# Nanobody mutations at the interface with an Anaerolineae nucleotidyltransferase

The target was a nucleotidyltransferase family protein from an Anaerolineae bacterium.

Target sequence, possibly a single domain: MKTQTNVGLGIADIIGNKRDEVLALANKHGAYNVRVFGSVARNEAMPNSDVDFLVEWDFARISPWGGAGLDIELRELLGRSVDVVTIEDLHPLMRSSVLEEAITL

Starting nanobody, numbered sequentially rather than by an antibody scheme: QVQLVESGGGLVQAGGSLRLSCAASGSSISEYWVGWYRQAPGKQRDFLAVISERDITAYADSVKGRFTISRDNAKNTAYLQMNSLKVEDTAVYYCAASDVDDFSVTYWGQGTQVTVSS

Here is the predicted structure of the unmutated complex.
């Protein structure tokens, strides 16, 4: 795995050994089926790229802060901006491509 | 457990500013996430903003850039600074809090009315 900034970054670079922590935070806020999509999933991320997470919500367990709460904790864990969305949040034209590239954590 | 009392609501002209306070008692908010919601008549309660126990914030898109959440743990109080108010911001505003150790329980204040006139 290269560390040069002119080579795209992927899950191993961005999430690294924090996979279990990401999943624990998601569960804390009522999210499951956590996937990564976008530039990180394609190994095209820049050092300051956001991380795009695709999740599903268990509405019986969702935290009072919902996706905003998970966003806060993931930003703190990963040291970068994140975007936490569901399939329903995505523009319909993007859904199939996002689902094709998404990588389950 | 914590009790929350909102204050600072009232009548304000569009384009104006208002600062809401959420005074907490019974527990220190230093171990709590605190947030603000609002509810307009006939609508469901909408999330606005939250501040974590580590002072990290997040906002609903509808208020980002106009509203700022903050807190002062020494005064056991959280705040919502509301700028560039619009008639659409008219609602009852609620403070909410959850202990960092138990997000399944949410404590709510009684609400404070904000009315924005044109």
């Amino acid at each position: 795995m290269k560390t040069q900034t002119n080579v795209g970054l992927g899950i191993a670079d961005i999430i690294g050994n924090k996979r279990d922590e990401v999943l624990a935070l998601a569960n804390k806020h009522g999210a499951y089926n956590v996937r990564v999509f976008g530039s990180v999933a394609r190994n095209e991320a820049m050092p300051n790229s956001d991380v795009d997470f695709l999740v599903e919500w268990d509405f019986a367990r969702i935290s009072p802060w919902g996706g905003a709460g998970l966003d806060i904790e993931l930003r703190e864990l990963l040291g970068r901006s994140v975007d936490v969305v569901t399939i329903e949040d995505l523009h319909p034209l993007m859904r199939s491509s996002v689902l094709e590239e998404a990588i389950t954590l | 457990q914590v009790q929350l009392v909102e204050s600072g609501g009232g009548l304000v002209q569009a384009g104006g500013s208002l600062r809401l306070s959420c005074a907490a008692s019974g527990s220190s908010i230093s171990e709590y996430w605190v947030g603000w919601y609002r509810q307009a008549p006939g609508k469901q309660r909408d999330f606005l903003a939250v501040i974590s126990e580590r002072d990290i914030t997040a906002y609903a898109d509808s208020v980002k850039g106009r509203f700022t959440i903050s807190r002062d743990n020494a005064k056991n109080t959280a705040y919502l600074q509301m700028n560039s108010l619009k008639v659409e911001d008219t609602a009852v505003y609620y403070c909410a809090a959850s202990d960092v150790d138990d997000f399944s329980v949410t404590y709510w204040g009684q609400g404070t009315q904000v009315t924005v006139s044109s």

All structures and effects on binding described here were computed, not measured.

## CDR2 and neighbouring positions

Design 1 introduced Ser52Ala into the binder's CDR2, where the serine had only grazed target Ile72. The predicted effect was negative, and the starting sequence remained the baseline. Alanine packed against Ile72, while binder Arg54 stopped packing against target Glu76. These small shifts did not clearly explain the result.

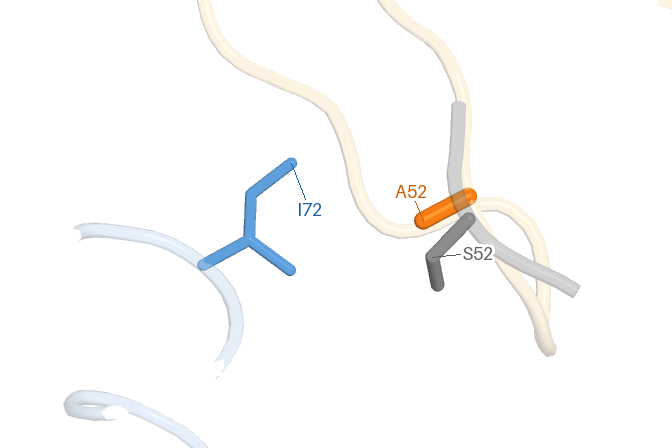
Ser52Ala beside target Ile72, with the old side chain in gray, the new one in orange and target residues in blue. Throughout, dashed lines are the polar contacts of just the one model drawn; the description keeps to bonds found in a majority of the models.

Design 2 carried Arg54Asp/Phe103Leu. The CDR2 arginine had packed against target Glu76 and formed a salt bridge with it, and the CDR3 phenylalanine had rested on target Lys28, His29, Ser63 and Trp65. The pair came out behind in the prediction and was dropped. Leucine packed only on Lys28, and binder Ser98 gained a hydrogen bond to Trp65. Aspartate put a negative charge near Glu76, so repulsion was a plausible cause, though this mutation was not tested alone.

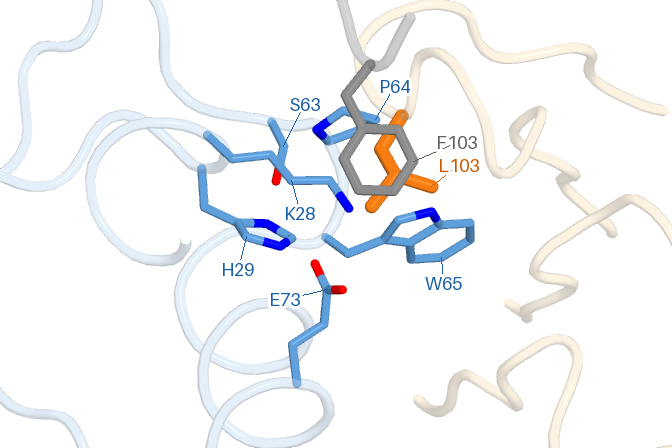
Phe103Leu with target Lys28, His29, Ser63, Pro64, Trp65 and Glu73.

Design 3, Ser52His, again replaced the serine that brushed target Ile72. It was expected to reduce affinity and was not kept. Histidine packed on Ile72 and hydrogen-bonded to target Glu76, while binder Arg54 lost its packing on that glutamate. The added contacts gave no net benefit, perhaps because the ring crowded the site.

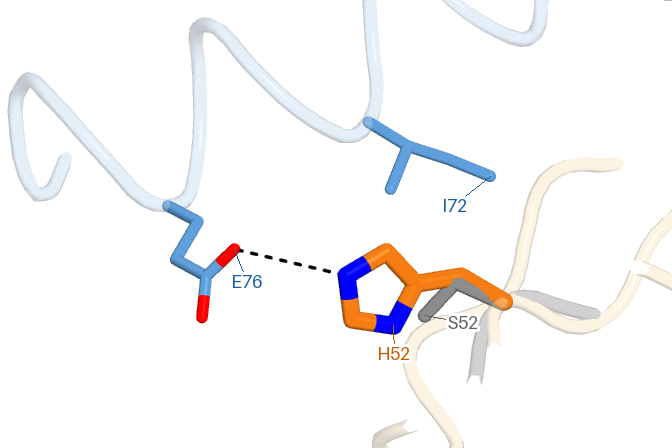
Ser52His with target Ile72 and Glu76.

Design 4 made Val34Met in CDR1, at a residue in marginal contact with target Trp65. The prediction was essentially unchanged, so valine stayed. Methionine was just as peripheral. Binder Arg54 lost its packing on target Glu76 here too, suggesting that this loss alone did not account for the Ser52 results.

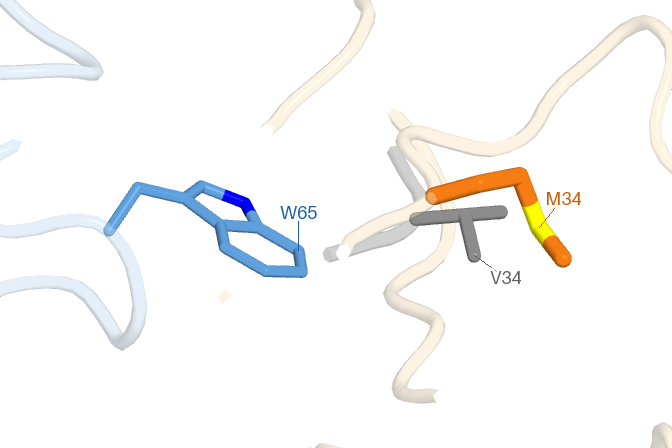
Val34Met near target Trp65.

## CDR3 and CDR2 along the target's loop and helices

Design 5 introduced Thr106Leu in CDR3, where threonine had packed on target Pro64. The mutation was expected to enhance affinity, and this design became the baseline. Leucine reached both Pro64 and the adjacent Trp65, and binder Ser98 gained a hydrogen bond to Trp65. Binder Trp33 no longer packed on target His29, nor binder Phe103 on target Ser63. A medium-sized aliphatic side chain probably suited the nonpolar rings of this target loop better than a short polar one.

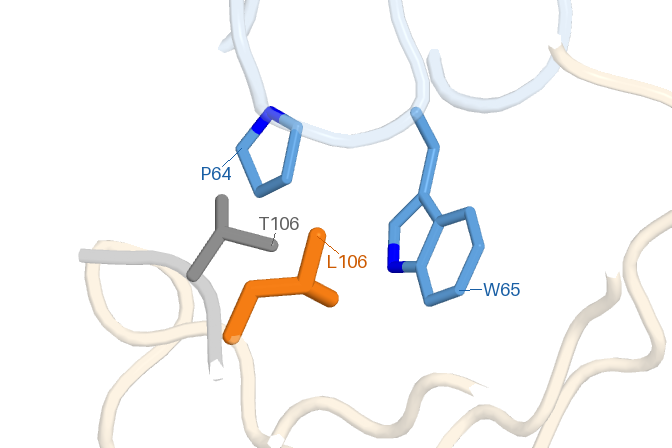
Thr106Leu with target Pro64 and Trp65.

Design 6 combined Ser52Gly/Phe103Thr. The serine had lightly touched target Ile72, and the phenylalanine had packed on target Lys28, His29 and Trp65. The predicted effect was negative, and neither mutation was retained. Glycine stayed at the edge of Ile72, while threonine only skimmed the ring's former partners and target Pro64. A more flexible CDR2 or a smaller nonpolar surface in CDR3 could have been responsible.

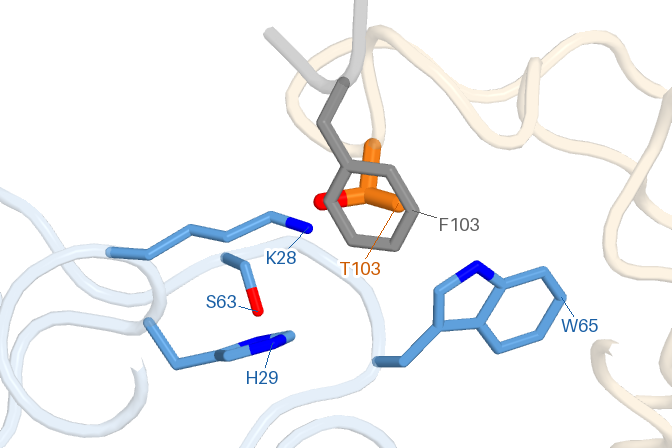
Phe103Thr with target Lys28, His29, Ser63 and Trp65.

Design 7, Thr57Ala, altered a CDR2 residue whose backbone hydrogen-bonded to target Arg75. It came out level with the baseline in the prediction and was not adopted. Alanine kept the bond, as would be expected for a contact made by the main chain.

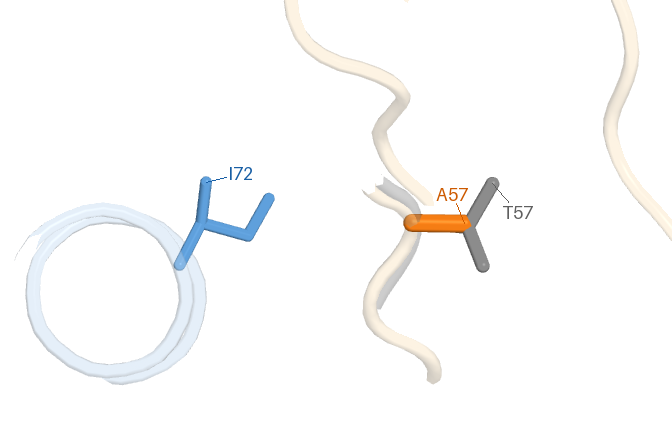
Thr57Ala near target Ile72.

Design 8 carried Val50Phe/Arg54His in CDR2. Valine had packed on target Trp65, and arginine had supplied the salt bridge to target Glu76. The pair was expected to reduce affinity sharply and was discarded. Phenylalanine contacted target Trp65, Ala68 and Gly69, but histidine found no stable partner.

Elsewhere, binder Trp33 and Phe47 lost their packing on target Ile72 and Ala68, respectively, and binder Thr57 lost its bond to target Arg75. Binder Phe103 regained target Ser63. The larger ring may have pushed the target helix away, although its effect could not be separated from loss of the salt bridge.

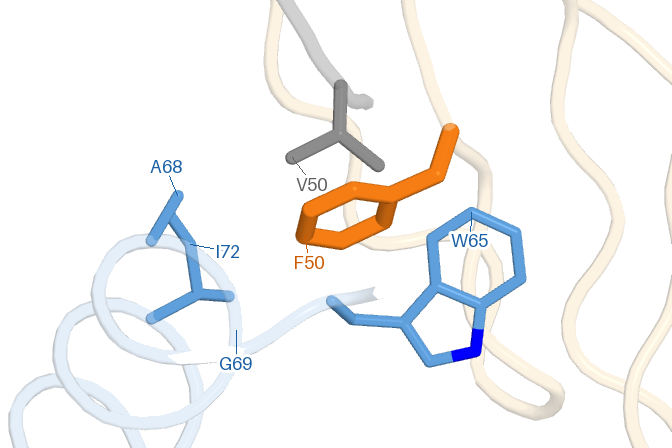
Val50Phe with target Trp65, Ala68, Gly69 and Ile72.

Design 9 tested Phe103Leu alone, removing the ring that lay against target Lys28, His29 and Trp65. The predicted effect was neutral, and phenylalanine stayed. Leucine made only glancing contact with target Lys28, Pro64, Trp65 and Glu73, so close packing here appeared dispensable. This pointed to Arg54Asp as the likelier liability in design 2, although the baseline had since changed.

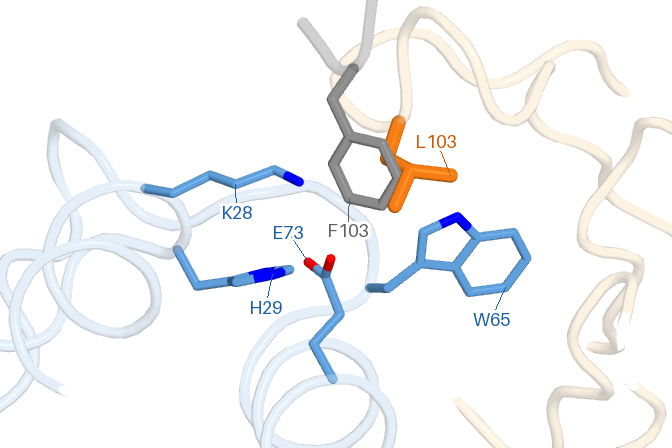
Phe103Leu with target Lys28, His29, Trp65 and Glu73.

Design 10 paired Val50Phe/Phe103Trp, enlarging the valine on target Trp65 and the phenylalanine on target Lys28, His29 and Trp65. It came out far behind in the prediction and was set aside. No reliable binding arrangement emerged, so contacts could not be assigned. Val50Phe had now appeared in two strongly disfavored designs, which cast suspicion on it without clearing the new tryptophan.

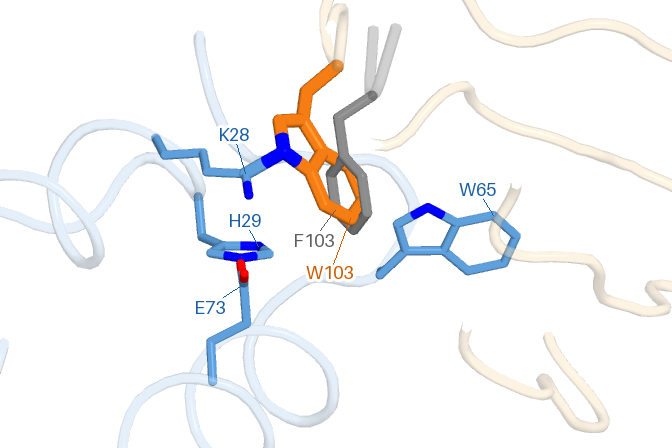
Phe103Trp with target Lys28, His29, Trp65 and Glu73.

Design 11, Phe103Tyr, added a hydroxyl to the ring that contacted target Lys28, His29 and Trp65. Predicted affinity was about the same, and the baseline stood. Tyrosine hydrogen-bonded to the Lys28 backbone and packed on Lys28 and target Ser63, giving up His29 and Trp65. The position seemed able to exchange one set of contacts for another at little cost.

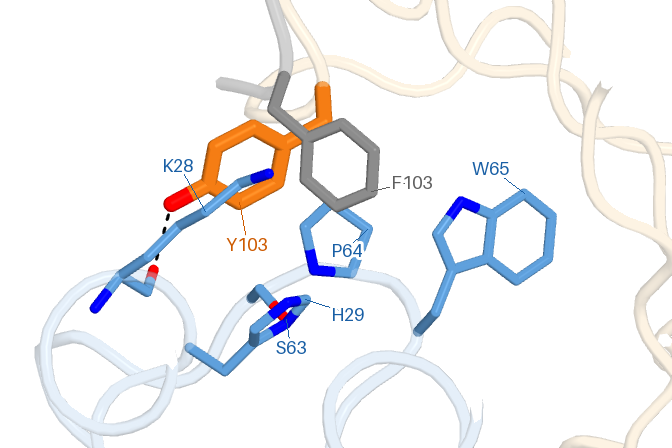
Phe103Tyr with target Lys28, His29, Ser63, Pro64 and Trp65.

## The surface around target Trp65

Design 12 made Leu106Asn, replacing the leucine that covered target Pro64 and Trp65. The predicted effect was negative, so leucine was retained. Asparagine packed only on Pro64, while binder Trp33 returned to target His29 and binder Phe103 to target Ser63. This resembled the original threonine arrangement and supported the value of nonpolar contact with Trp65.

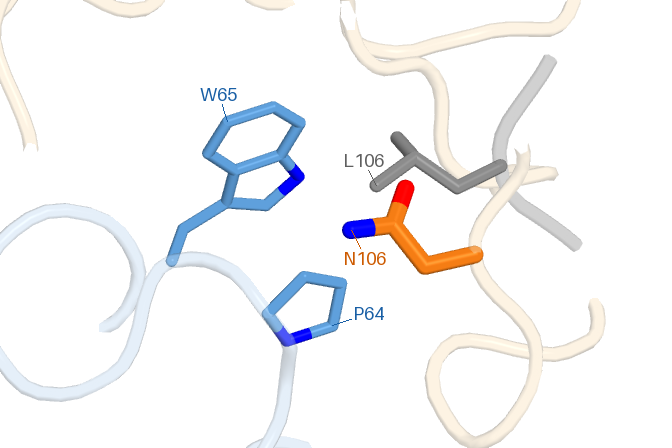
Leu106Asn with target Pro64 and Trp65.

Design 13 introduced Trp33Tyr in CDR1, where the tryptophan had spanned target Trp65, Gly69, Ile72 and Glu73. It came out far behind in the prediction and was dropped. Tyrosine kept Trp65 and Ile72 but lost Gly69 and Glu73. Glycine leaves a hollow on a helix surface, and the broad indole probably filled it better than a single ring could.

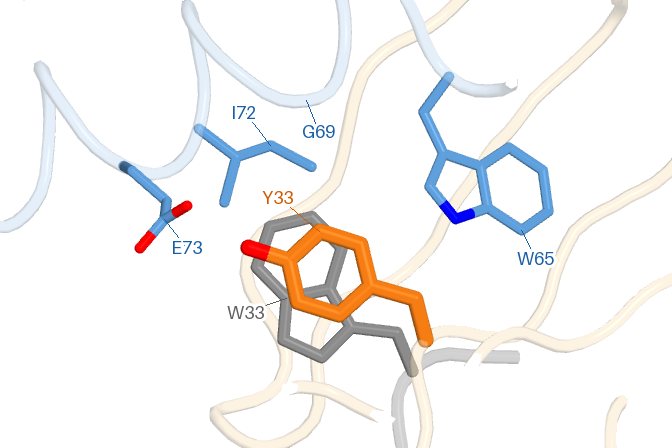
Trp33Tyr with target Trp65, Gly69, Ile72 and Glu73.

Design 14, Val50Leu, lengthened the CDR2 side chain resting on target Trp65. The change was expected to reduce affinity and was not carried forward. Leucine kept Trp65 and also reached target Ala68 and Ile72. As with phenylalanine, wider contact accompanied a poorer prediction, suggesting a space best fitted by the compact valine.

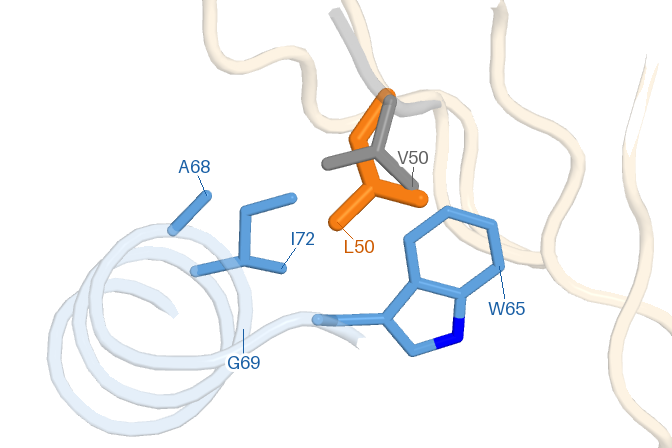
Val50Leu with target Trp65, Ala68, Gly69 and Ile72.

Design 15 made Leu106Trp at the binder's contact with target Pro64 and Trp65. It fell behind in the prediction, leaving the baseline in place. Tryptophan packed on the same residues, and binder Phe103 regained target Ser63. The contacts did not explain the decline, though the rigid indole may have fitted less comfortably than leucine.

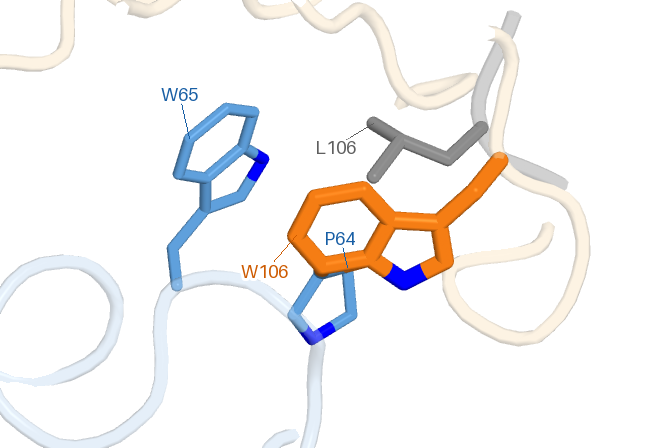
Leu106Trp with target Pro64 and Trp65.

Design 16 introduced Gly35Arg in CDR1, where glycine had made faint contact with target Trp65. The predicted effect was strongly negative, and glycine was kept. The complex could not be modelled with confidence. The absence of a side chain here may have left room for Trp65, which a long, charged arginine would obstruct.

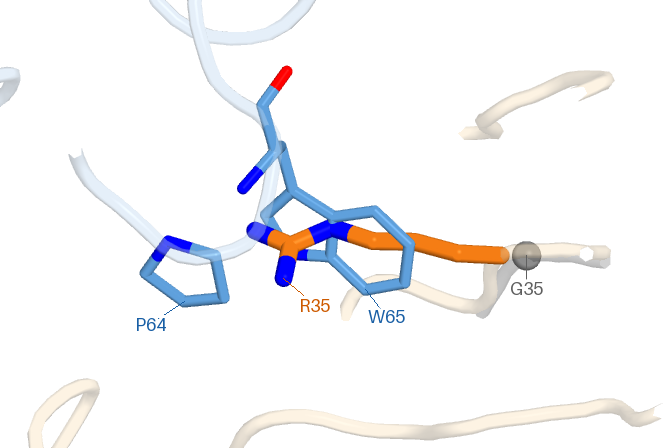
Gly35Arg laid onto the earlier design's pose, with target Pro64 and Trp65.

Design 17 combined Gly35Arg/Phe103Ile, changing the glycine beside target Trp65 and the ring on target Lys28, His29 and Trp65. A large loss of affinity was predicted, and the pair was discarded. Again, no dependable pose was found. Gly35Arg had produced a similar result alone, so little could be learned about isoleucine.

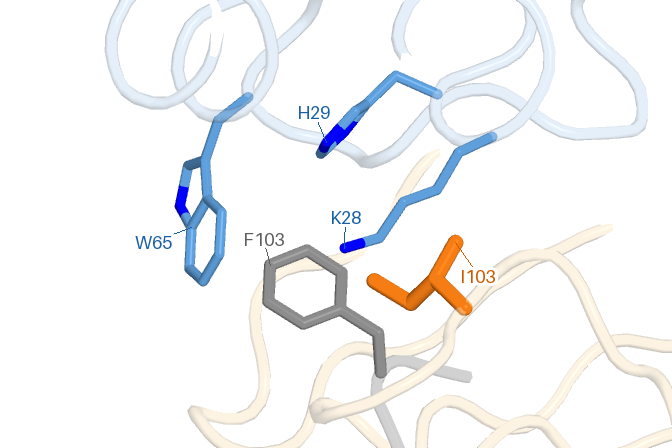
Phe103Ile with target Lys28, His29 and Trp65.

Design 18, Ser98Gly, removed a CDR3 side chain from a position that both packed on target Trp65 and hydrogen-bonded to it. It was expected to reduce affinity greatly and was not retained. The binder's placement became uncertain. Loss of the Trp65 contacts, greater CDR3 flexibility or both may have contributed.

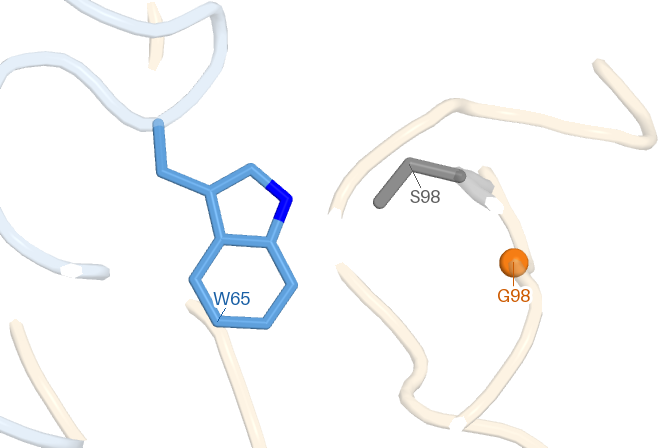
Ser98Gly beside target Trp65.

## The margins of the interface

Design 19 carried Ile56Met/Val105Lys. The CDR2 isoleucine had packed on target Ile72 and Glu76, while the CDR3 valine had no persistent target contact. The pair came out ahead in the prediction and became the baseline. Methionine kept Ile72 and exchanged Glu76 for target Arg75, and lysine just reached target Pro64. The flexible methionine may have settled against the nonpolar stem of Arg75, and lysine may have suited an exposed position, but neither mutation was tested alone.

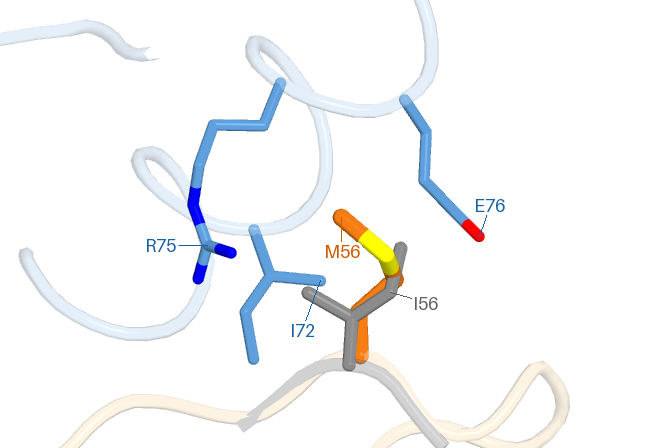
Ile56Met with target Ile72, Arg75 and Glu76.

## The interface as a whole

Design 19 was the best overall, differing from the start by Ile56Met/Val105Lys/Thr106Leu. It came out far ahead of the starting nanobody in the prediction, with moderate confidence in the modelled interface.

Final sequence: QVQLVESGGGLVQAGGSLRLSCAASGSSISEYWVGWYRQAPGKQRDFLAVISERDMTAYADSVKGRFTISRDNAKNTAYLQMNSLKVEDTAVYYCAASDVDDFSKLYWGQGTQVTVSS

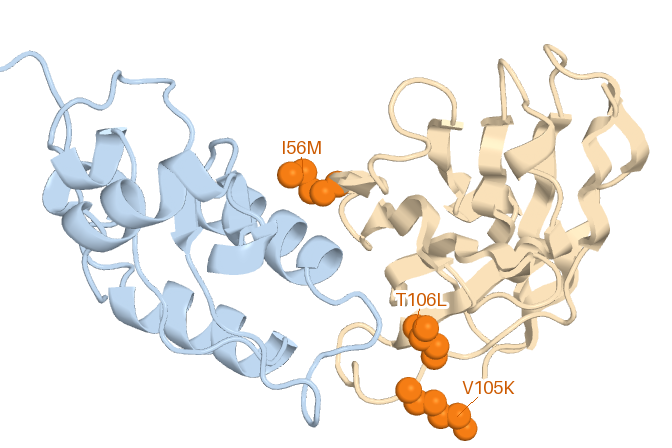
The final complex, with the target in pale blue, the binder in pale orange and side chains that differ from the start as orange spheres.

The predictions favored a closely fitted, largely nonpolar surface around target Pro64 and Trp65. On the binder, this meant a broad indole at 33, no side chain at 35, a compact valine at 50, a hydrogen-bonding serine at 98 and a medium-sized aliphatic residue at 106. Framework residues Tyr37 and Phe47, which were never varied, also packed on Trp65, and Tyr37 hydrogen-bonded to the Pro64 backbone.

Along the target helix from Ala68 to Glu76, the favored binder kept Ser52, packed through Phe47, Met56 and Ala58, and offered a positive Arg54 to target Glu76. Support for Arg54, Met56 and Lys105 came only from paired mutations. Binder positions 34, 57 and 103 were more permissive, accepting methionine, alanine, and leucine or tyrosine, respectively.

The predictions argued against arginine at binder position 35, extra bulk at 50, smaller residues at 33 or 98, short polar or very large residues at 106, and probably a negative charge facing target Glu76. Additional contacts alone did not ensure higher predicted affinity, and fit around target Trp65 appeared to matter most.